# Designing a minibinder against a DUF2442 domain protein

Our target is a bacterial DUF2442 domain-containing protein.

Target sequence: MLHVTFASHLGGHRLHLCFNDGTAGDIDLATNLDGPIFEPLRNVEYFANFDLSGPTLEWPNGADFAPEYLRDLVLDSASVTHADG

Starting binder: MITIKEIKEKLEKALEEFEKKFEGKSLSEIDSEDYMDYKGLRVVYKYFDEYGKDDDEVSEEFLKSLAYKHYGFYRALKYLQ

Folding the sequences together gives this model.
Amino acid sequence: MLHVTFASHLGGHRLHLCFNDGTAGDIDLATNLDGPIFEPLRNVEYFANFDLSGPTLEWPNGADFAPEYLRDLVLDSASVTHADG
Amino acid sequence: MITIKEIKEKLEKALEEFEKKFEGKSLSEIDSEDYMDYKGLRVVYKYFDEYGKDDDEVSEEFLKSLAYKHYGFYRALKYLQ
């Protein structure tokens, strides 16, 4: 199963992420925080207080992102999301 | 289609079952997969309780789209079957 193995806050809503499949990259989540669960994360101090005790990013209010969603964002920044297989 | 009231009822049932299962246990004694499901259920319940109206209906496609983005919804989806 896909997991986030490392996460580092780069400032603002930007993170460096690594996954157990070898994928790694930087993302900016500023435009991905829509919805009631993510409202507190708009505050950068709150956003920076994430935890990685499980397979993905989690915040104190229980907000989270799916590992596959995060990897898609990383890949989107580096290549087309369609398979280039 | 399912109503938000029905979703909340299914989530409450699942939450009660986990709370019973966790009774008297420390965090180190709780199965990590069970705890992740439990956290997801709590988040999803809060979402619908704060932003939904009980008589509104939601589609399976809507629930799957939330599960694609949010791990808590992904974990909770099987309890809404």
């Amino acid at each position: 199963m896909l997991h986030v193995t490392f996460a580092s806050h780069l400032g603002g809503h930007r993170l460096h992420l690594c996954f157990n499949d070898g994928t790694a990259g930087d993302i900016d989540l500023a435009t991905n925080l829509d919805g009631p669960i993510f409202e507190p994360l708009r505050n950068v101090e709150y956003f920076a207080n994430f935890d990685l005790s499980g397979p993905t990013l989690e915040w104190p209010n229980g907000a989270d992102f799916a590992p596959e969603y995060l990897r898609d964002l990383v890949l989107d920044s580096a290549s087309v999301t369609h398979a280039d297989g | 289609m399912i109503t938000i009231k029905e979703i909340k009822e299914k989530l409450e049932k699942a939450l009660e079952e986990f709370e019973k299962k966790f009774e008297g246990k420390s965090l180190s004694e709780i199965d990590s997969e069970d705890y992740m499901d439990y956290k997801g259920l709590r988040v999803v319940y809060k979402y619908f309780d704060e932003y939904g109206k009980d008589d509104d209906e939601v589609s399976e496609e809507f629930l799957k789209s939330l599960a694609y983005k949010h791990y808590g919804f992904y974990r909770a989806l099987k309890y809404l079957q």

Every structure, gain, loss and neutral effect here is a computational estimate rather than a measurement.

## 1. Tyr71→Lys

The Tyr71→Lys variant shows greatly reduced predicted binding. In the binder's fourth helix, Tyr71 rests against target Pro55, Thr56, Ala66 and Pro67, and its backbone hydrogen-bonds to target Asp64. With lysine, the binder cannot be placed reliably. A flexible, charged chain probably suits this largely nonpolar patch poorly.

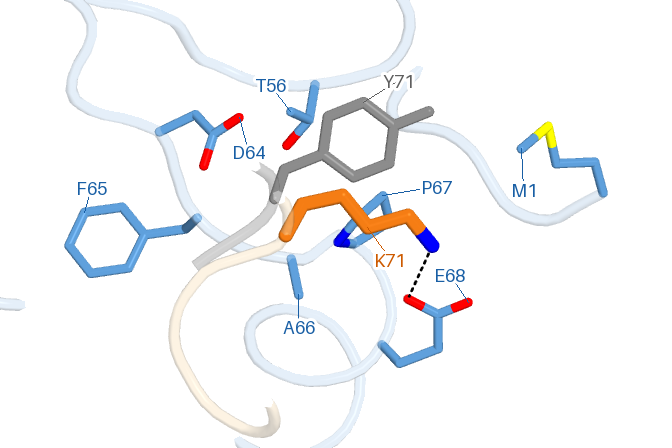
Tyr71→Lys near target Thr56, Asp64, Ala66 and Pro67, with the old side chain gray, the new one orange and target residues blue. Only one of the repeated predictions is pictured each time, with dashes for its possible hydrogen bonds; the discussion ignores those that don't recur across predictions.

## 2. Lys69→Asn

For predicted binding, Lys69→Asn is strongly detrimental. Binder Lys69, in helix 3, forms a salt bridge with target Asp34, hydrogen-bonds to the target backbone at Asn32 and Ala66, and lies against target Phe65 and Tyr69. The variant has no trustworthy pose, but asparagine is plausibly too short to span these partners.

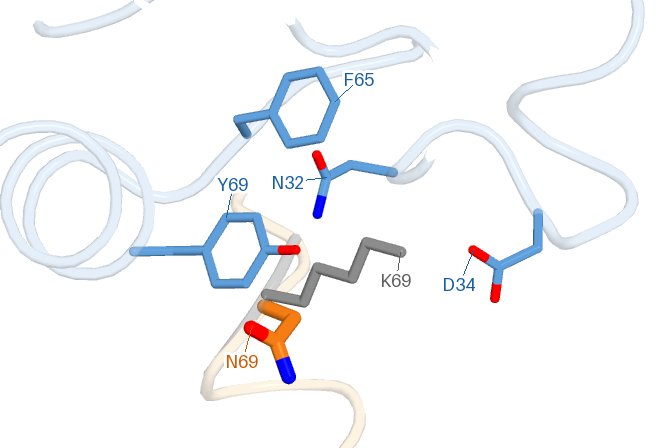
Lys69→Asn, laid onto the earlier design's pose, with target Asn32, Asp34, Phe65 and Tyr69.

## 3. Tyr71→His

The prediction for Tyr71→His is a loss of binding, and the binder's placement is again uncertain. Histidine keeps a ring, but a smaller, more polar one, which may cover target Pro55 and Pro67 less well than tyrosine does.

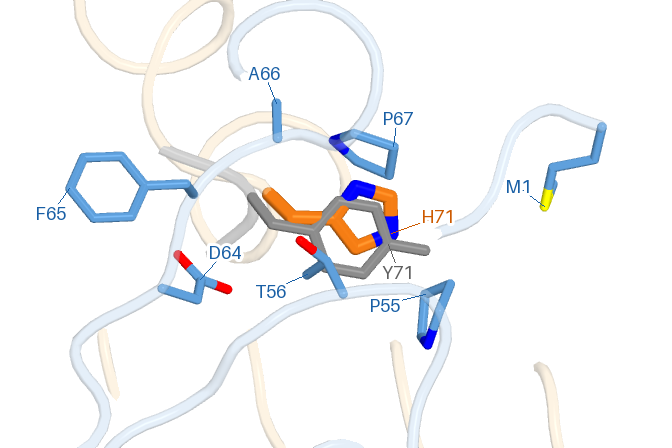
Tyr71→His among target Pro55, Thr56, Ala66 and Pro67.

## 4. Lys39→Arg and Tyr47→Phe

Relative to the best design so far, Lys39→Arg with Tyr47→Phe makes a poorer predicted binder. Both sit in binder helix 2, where Lys39 pairs with target Glu58 and Tyr47 leans on target Pro36 and Ile37. The substitutions look conservative, yet no dependable complex emerges, and we cannot tell which is responsible.

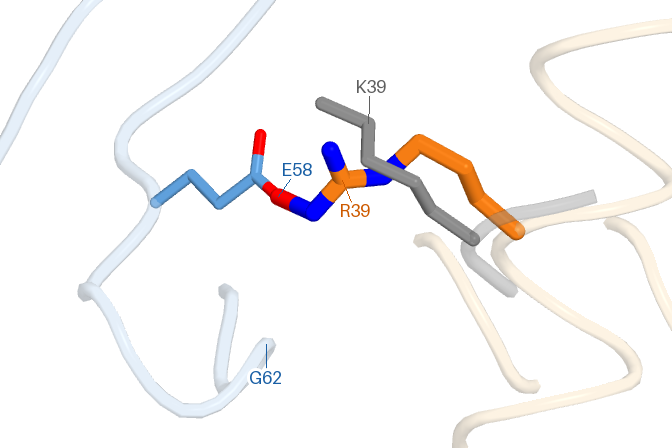
Lys39→Arg beside target Glu58 and Gly62.

## 5. Lys39→Asp

The Lys39→Asp variant shows much weaker computed binding. We have no reliable pose to inspect, but consider the charges: a salt bridge to target Glu58 gives way to two acids that would probably repel. We stay with the starting design.

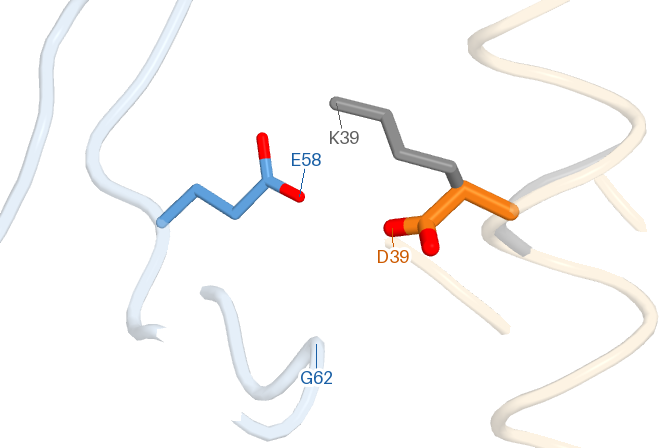
Lys39→Asp, laid onto the earlier design's pose, with target Glu58 and Gly62.

## 6. His70→Arg

For modelled binding, His70→Arg is highly beneficial. From the loop between binder helices 3 and 4, histidine touches target Phe38, whereas arginine reaches Ile37 as well. Its longer chain may simply cover more of this hydrophobic patch. We carry Arg70 forward.

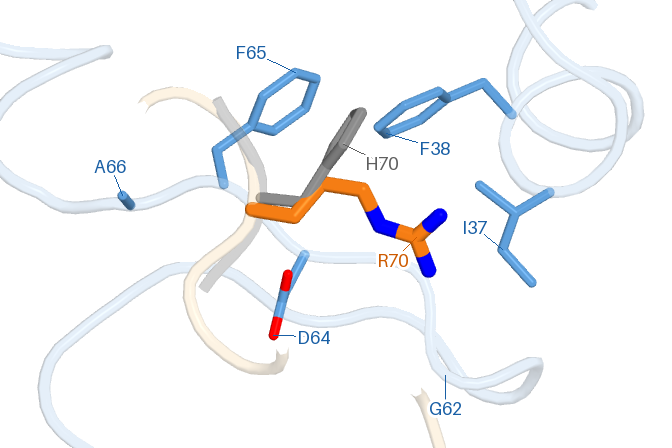
His70→Arg near target Ile37, Phe38 and Phe65.

## 7. Met36→Tyr

The binding prediction for Met36→Tyr is essentially no change. Methionine in binder helix 2 meets target Pro55, and tyrosine extends that contact to Gly54. The extra coverage apparently adds little, so Met36 stays.

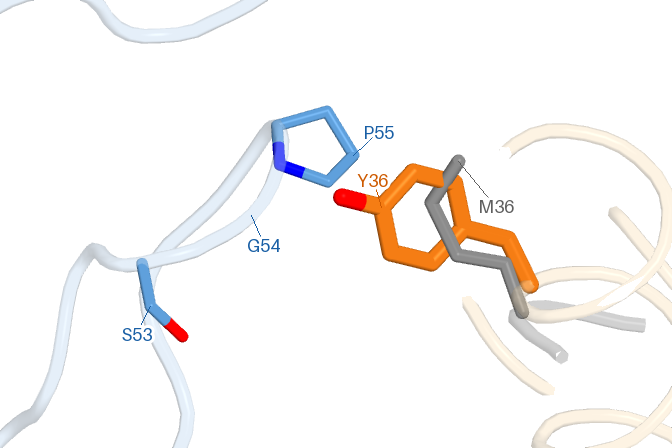
Met36→Tyr beside target Ser53, Gly54 and Pro55.

## 8. Tyr68→Leu and Tyr71→Glu

Compared with the best design so far, Tyr68→Leu with Tyr71→Glu gives a far poorer predicted binder. Binder Tyr68, in helix 3, lies against target Tyr69 and hydrogen-bonds to Asp72. Leucine has no hydroxyl to offer, while glutamate at 71 would bring a charge to the target's prolines. Either could explain why no convincing pose is found.

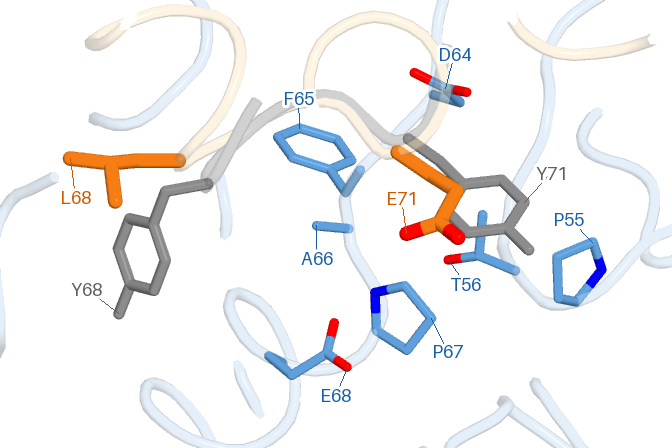
Tyr71→Glu and Tyr68→Leu, with target Pro55, Thr56, Ala66 and Pro67.

## 9. Val43→Asn and Arg70→Met

The variant with Val43→Asn and Arg70→Met shows greatly improved predicted binding. Binder position 43, in helix 2, only grazes target Gly62 before and after. Met70 keeps the contacts with target Ile37 and Phe38, and binder Tyr47 and Tyr51 both pick up contact with Ile37.

An uncharged methionine plausibly suits that greasy surface better than arginine, although we cannot separate its effect from that of Asn43. Both go forward.

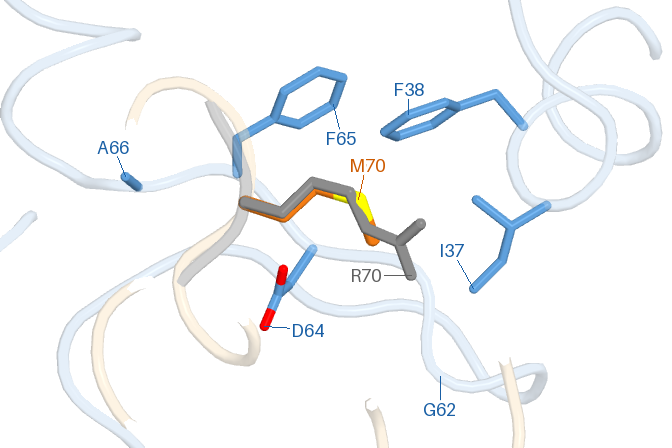
Arg70→Met near target Ile37, Phe38 and Phe65.

## 10. Asn43→Ile and Arg75→Pro

For computed binding, Asn43→Ile with Arg75→Pro is very damaging. Binder Asn43 and Arg75 merely brush target Gly62 and Met1, respectively, so their contacts do not explain why the variant lacks a credible pose. Proline may disrupt binder helix 4, which carries Tyr71, but the isoleucine could also contribute.

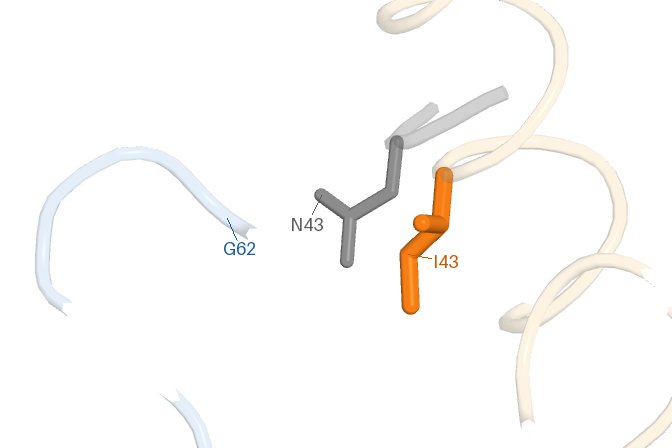
Asn43→Ile beside target Gly62.

## 11. Met36→Tyr and Gly72→Ser

The prediction for Met36→Tyr with Gly72→Ser is a gain in binding. Binder Tyr36 again adds target Gly54 to its contact with Pro55. In helix 4, Ser72 keeps glycine's backbone hydrogen bond to target Asp64 and also bonds to it through the side chain. Meanwhile, binder Lys69 loses its salt bridge to target Asp34.

Remember that Tyr36 alone is neutral in variant 7. That points toward the serine, though the surrounding design differs. We keep both substitutions.

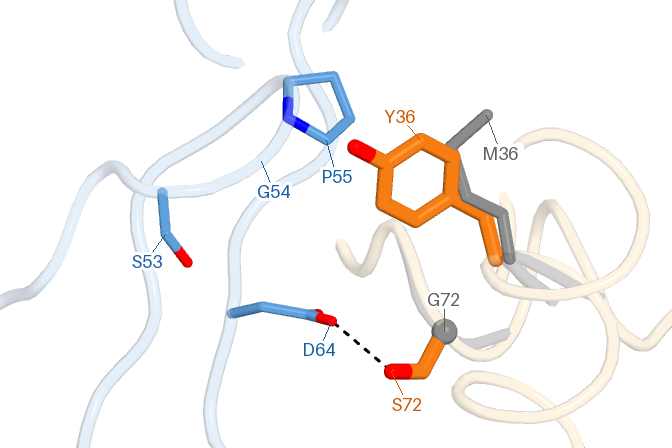
Met36→Tyr and Gly72→Ser, with target Gly54, Pro55 and Asp64.

## 12. Glu33→Leu and Lys46→Glu

Relative to the best design so far, Glu33→Leu with Lys46→Glu makes a roughly equivalent predicted binder. In binder helix 2, Leu33 settles against target Met1, which glutamate hardly reaches, while Glu46 gives up lysine's faint contact with target Asn61. Binder Tyr36 also slips off target Gly54. These small changes may offset one another, and neither substitution is kept.

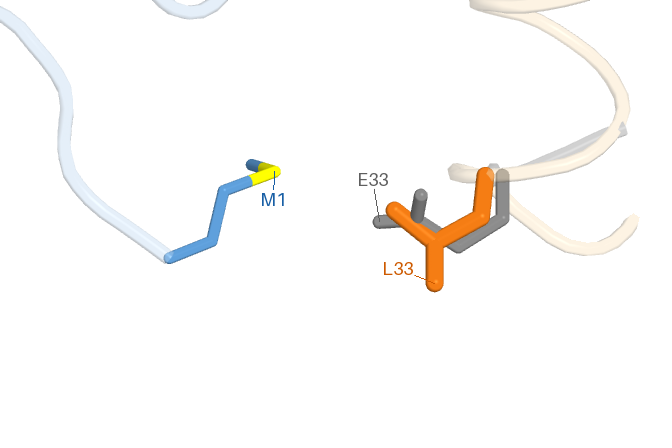
Glu33→Leu beside target Met1.

## 13. Lys39→Arg

The Lys39→Arg variant shows about the same modelled binding. Arginine preserves the salt bridge to target Glu58, so either positive side chain seems to serve, and Lys39 stays. This casts suspicion on Tyr47→Phe in variant 4, although that pair is made on a different background.

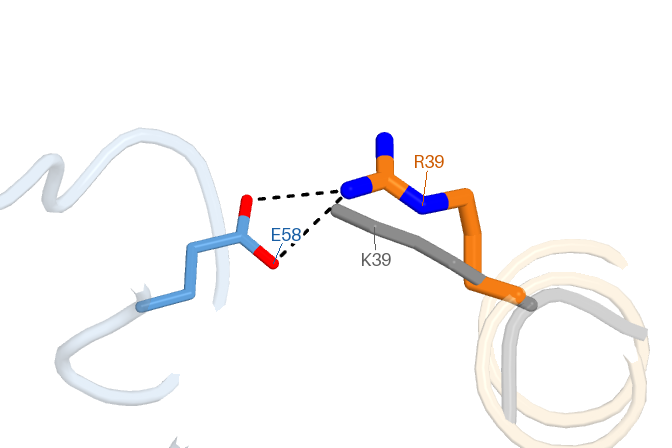
Lys39→Arg beside target Glu58.

## 14. Lys21→Leu

For predicted binding, Lys21→Leu is about neutral. The position lies in binder helix 1, where neither side chain makes lasting contact with the target, which likely explains the result. We keep the lysine.

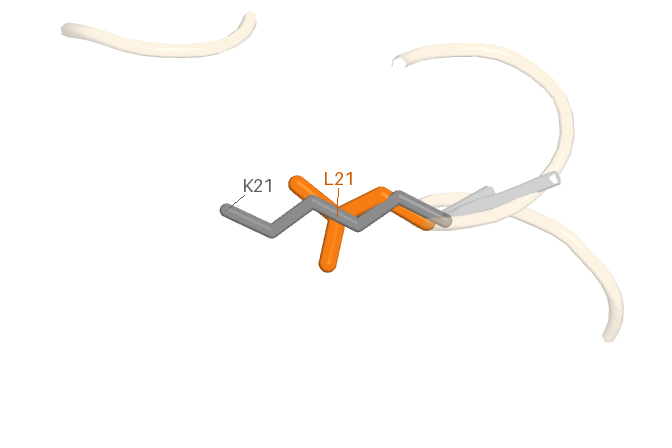
Lys21→Leu, with no target residue close enough to be drawn.

## 15. Lys69→Phe and Tyr71→Met

The computed result for Lys69→Phe with Tyr71→Met is a large loss of binding. Binder Phe69 retains the backbone bond to target Ala66 and the contact with target Tyr69, but loses target Asn32, Phe38 and Phe65. Binder Met71 keeps tyrosine's partners except target Ala66. The interface thins at both positions, so both may contribute.

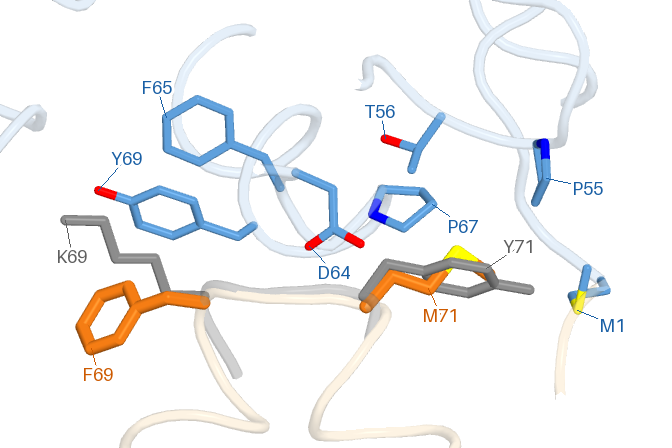
Tyr71→Met and Lys69→Phe, with target Pro55, Thr56, Phe65, Pro67 and Tyr69.

## 16. Lys46→Arg

Against the best design so far, Lys46→Arg gives a comparable predicted binder. Where lysine only skims target Asn61, arginine lies along it and hydrogen-bonds to the target backbone at Pro60 and Asn61. The contacts do not explain the lack of gain, though bonds that replace those to water often bring little. Lys46 stays.

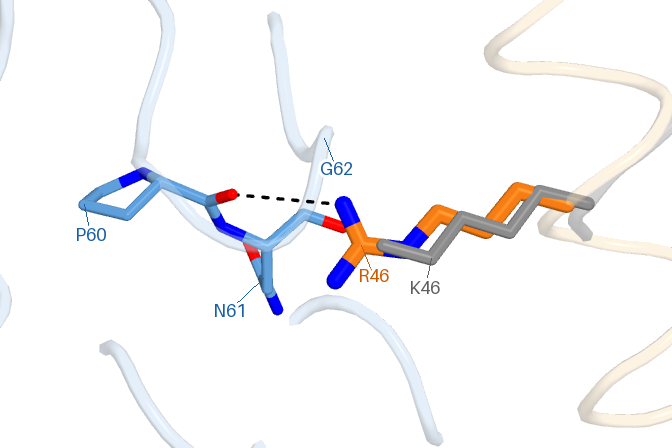
Lys46→Arg near target Pro60, Asn61 and Gly62.

## What the predictions favor

The best design overall is variant 11, carrying Met36→Tyr, Val43→Asn, His70→Met and Gly72→Ser. It is predicted to bind far better than the start, and its modelled interface is confident.

Final binder: MITIKEIKEKLEKALEEFEKKFEGKSLSEIDSEDYYDYKGLRNVYKYFDEYGKDDDEVSEEFLKSLAYKMYSFYRALKYLQ

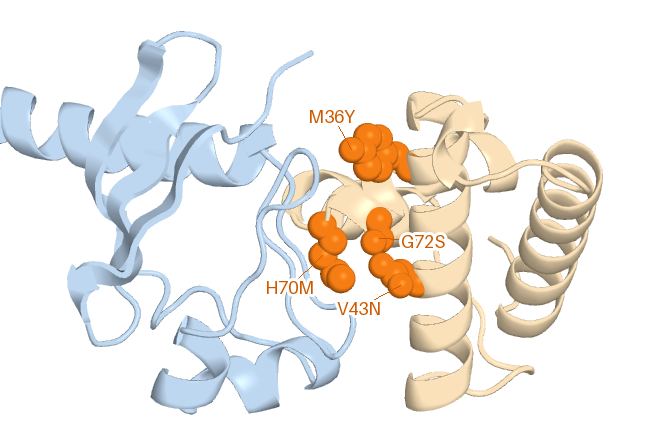
The final complex, with the target pale blue, the binder pale orange and side chains that differ from the start as orange spheres.

So what does this target want? The predictions favor an interface centered on binder residues 68 to 72. Tyr68 meets target Tyr69 and Asp72, and the long chain of Lys69 crosses the target's aromatic rings to bond with the Asn32 backbone. Position 70 favors a long side chain over target Ile37 and Phe38, with methionine in the best design. Tyr71 covers the patch around target Pro55 and Pro67, and a small hydrogen-bond donor at 72 appears to suit target Asp64.

Binder helix 2 supports this with a positive charge at 39 facing target Glu58, and with tyrosines at 47 and 51 on target Ile37. Position 36 accepts either methionine or tyrosine.

The predictions argue against an acid at binder position 39, a short polar residue at 69, and lysine or histidine at 71. Indeed, every variant that replaces Lys69 or Tyr71 fares worse. Proline in helix 4 and replacements of Tyr47 or Tyr68 also look risky, although that evidence comes only from paired substitutions.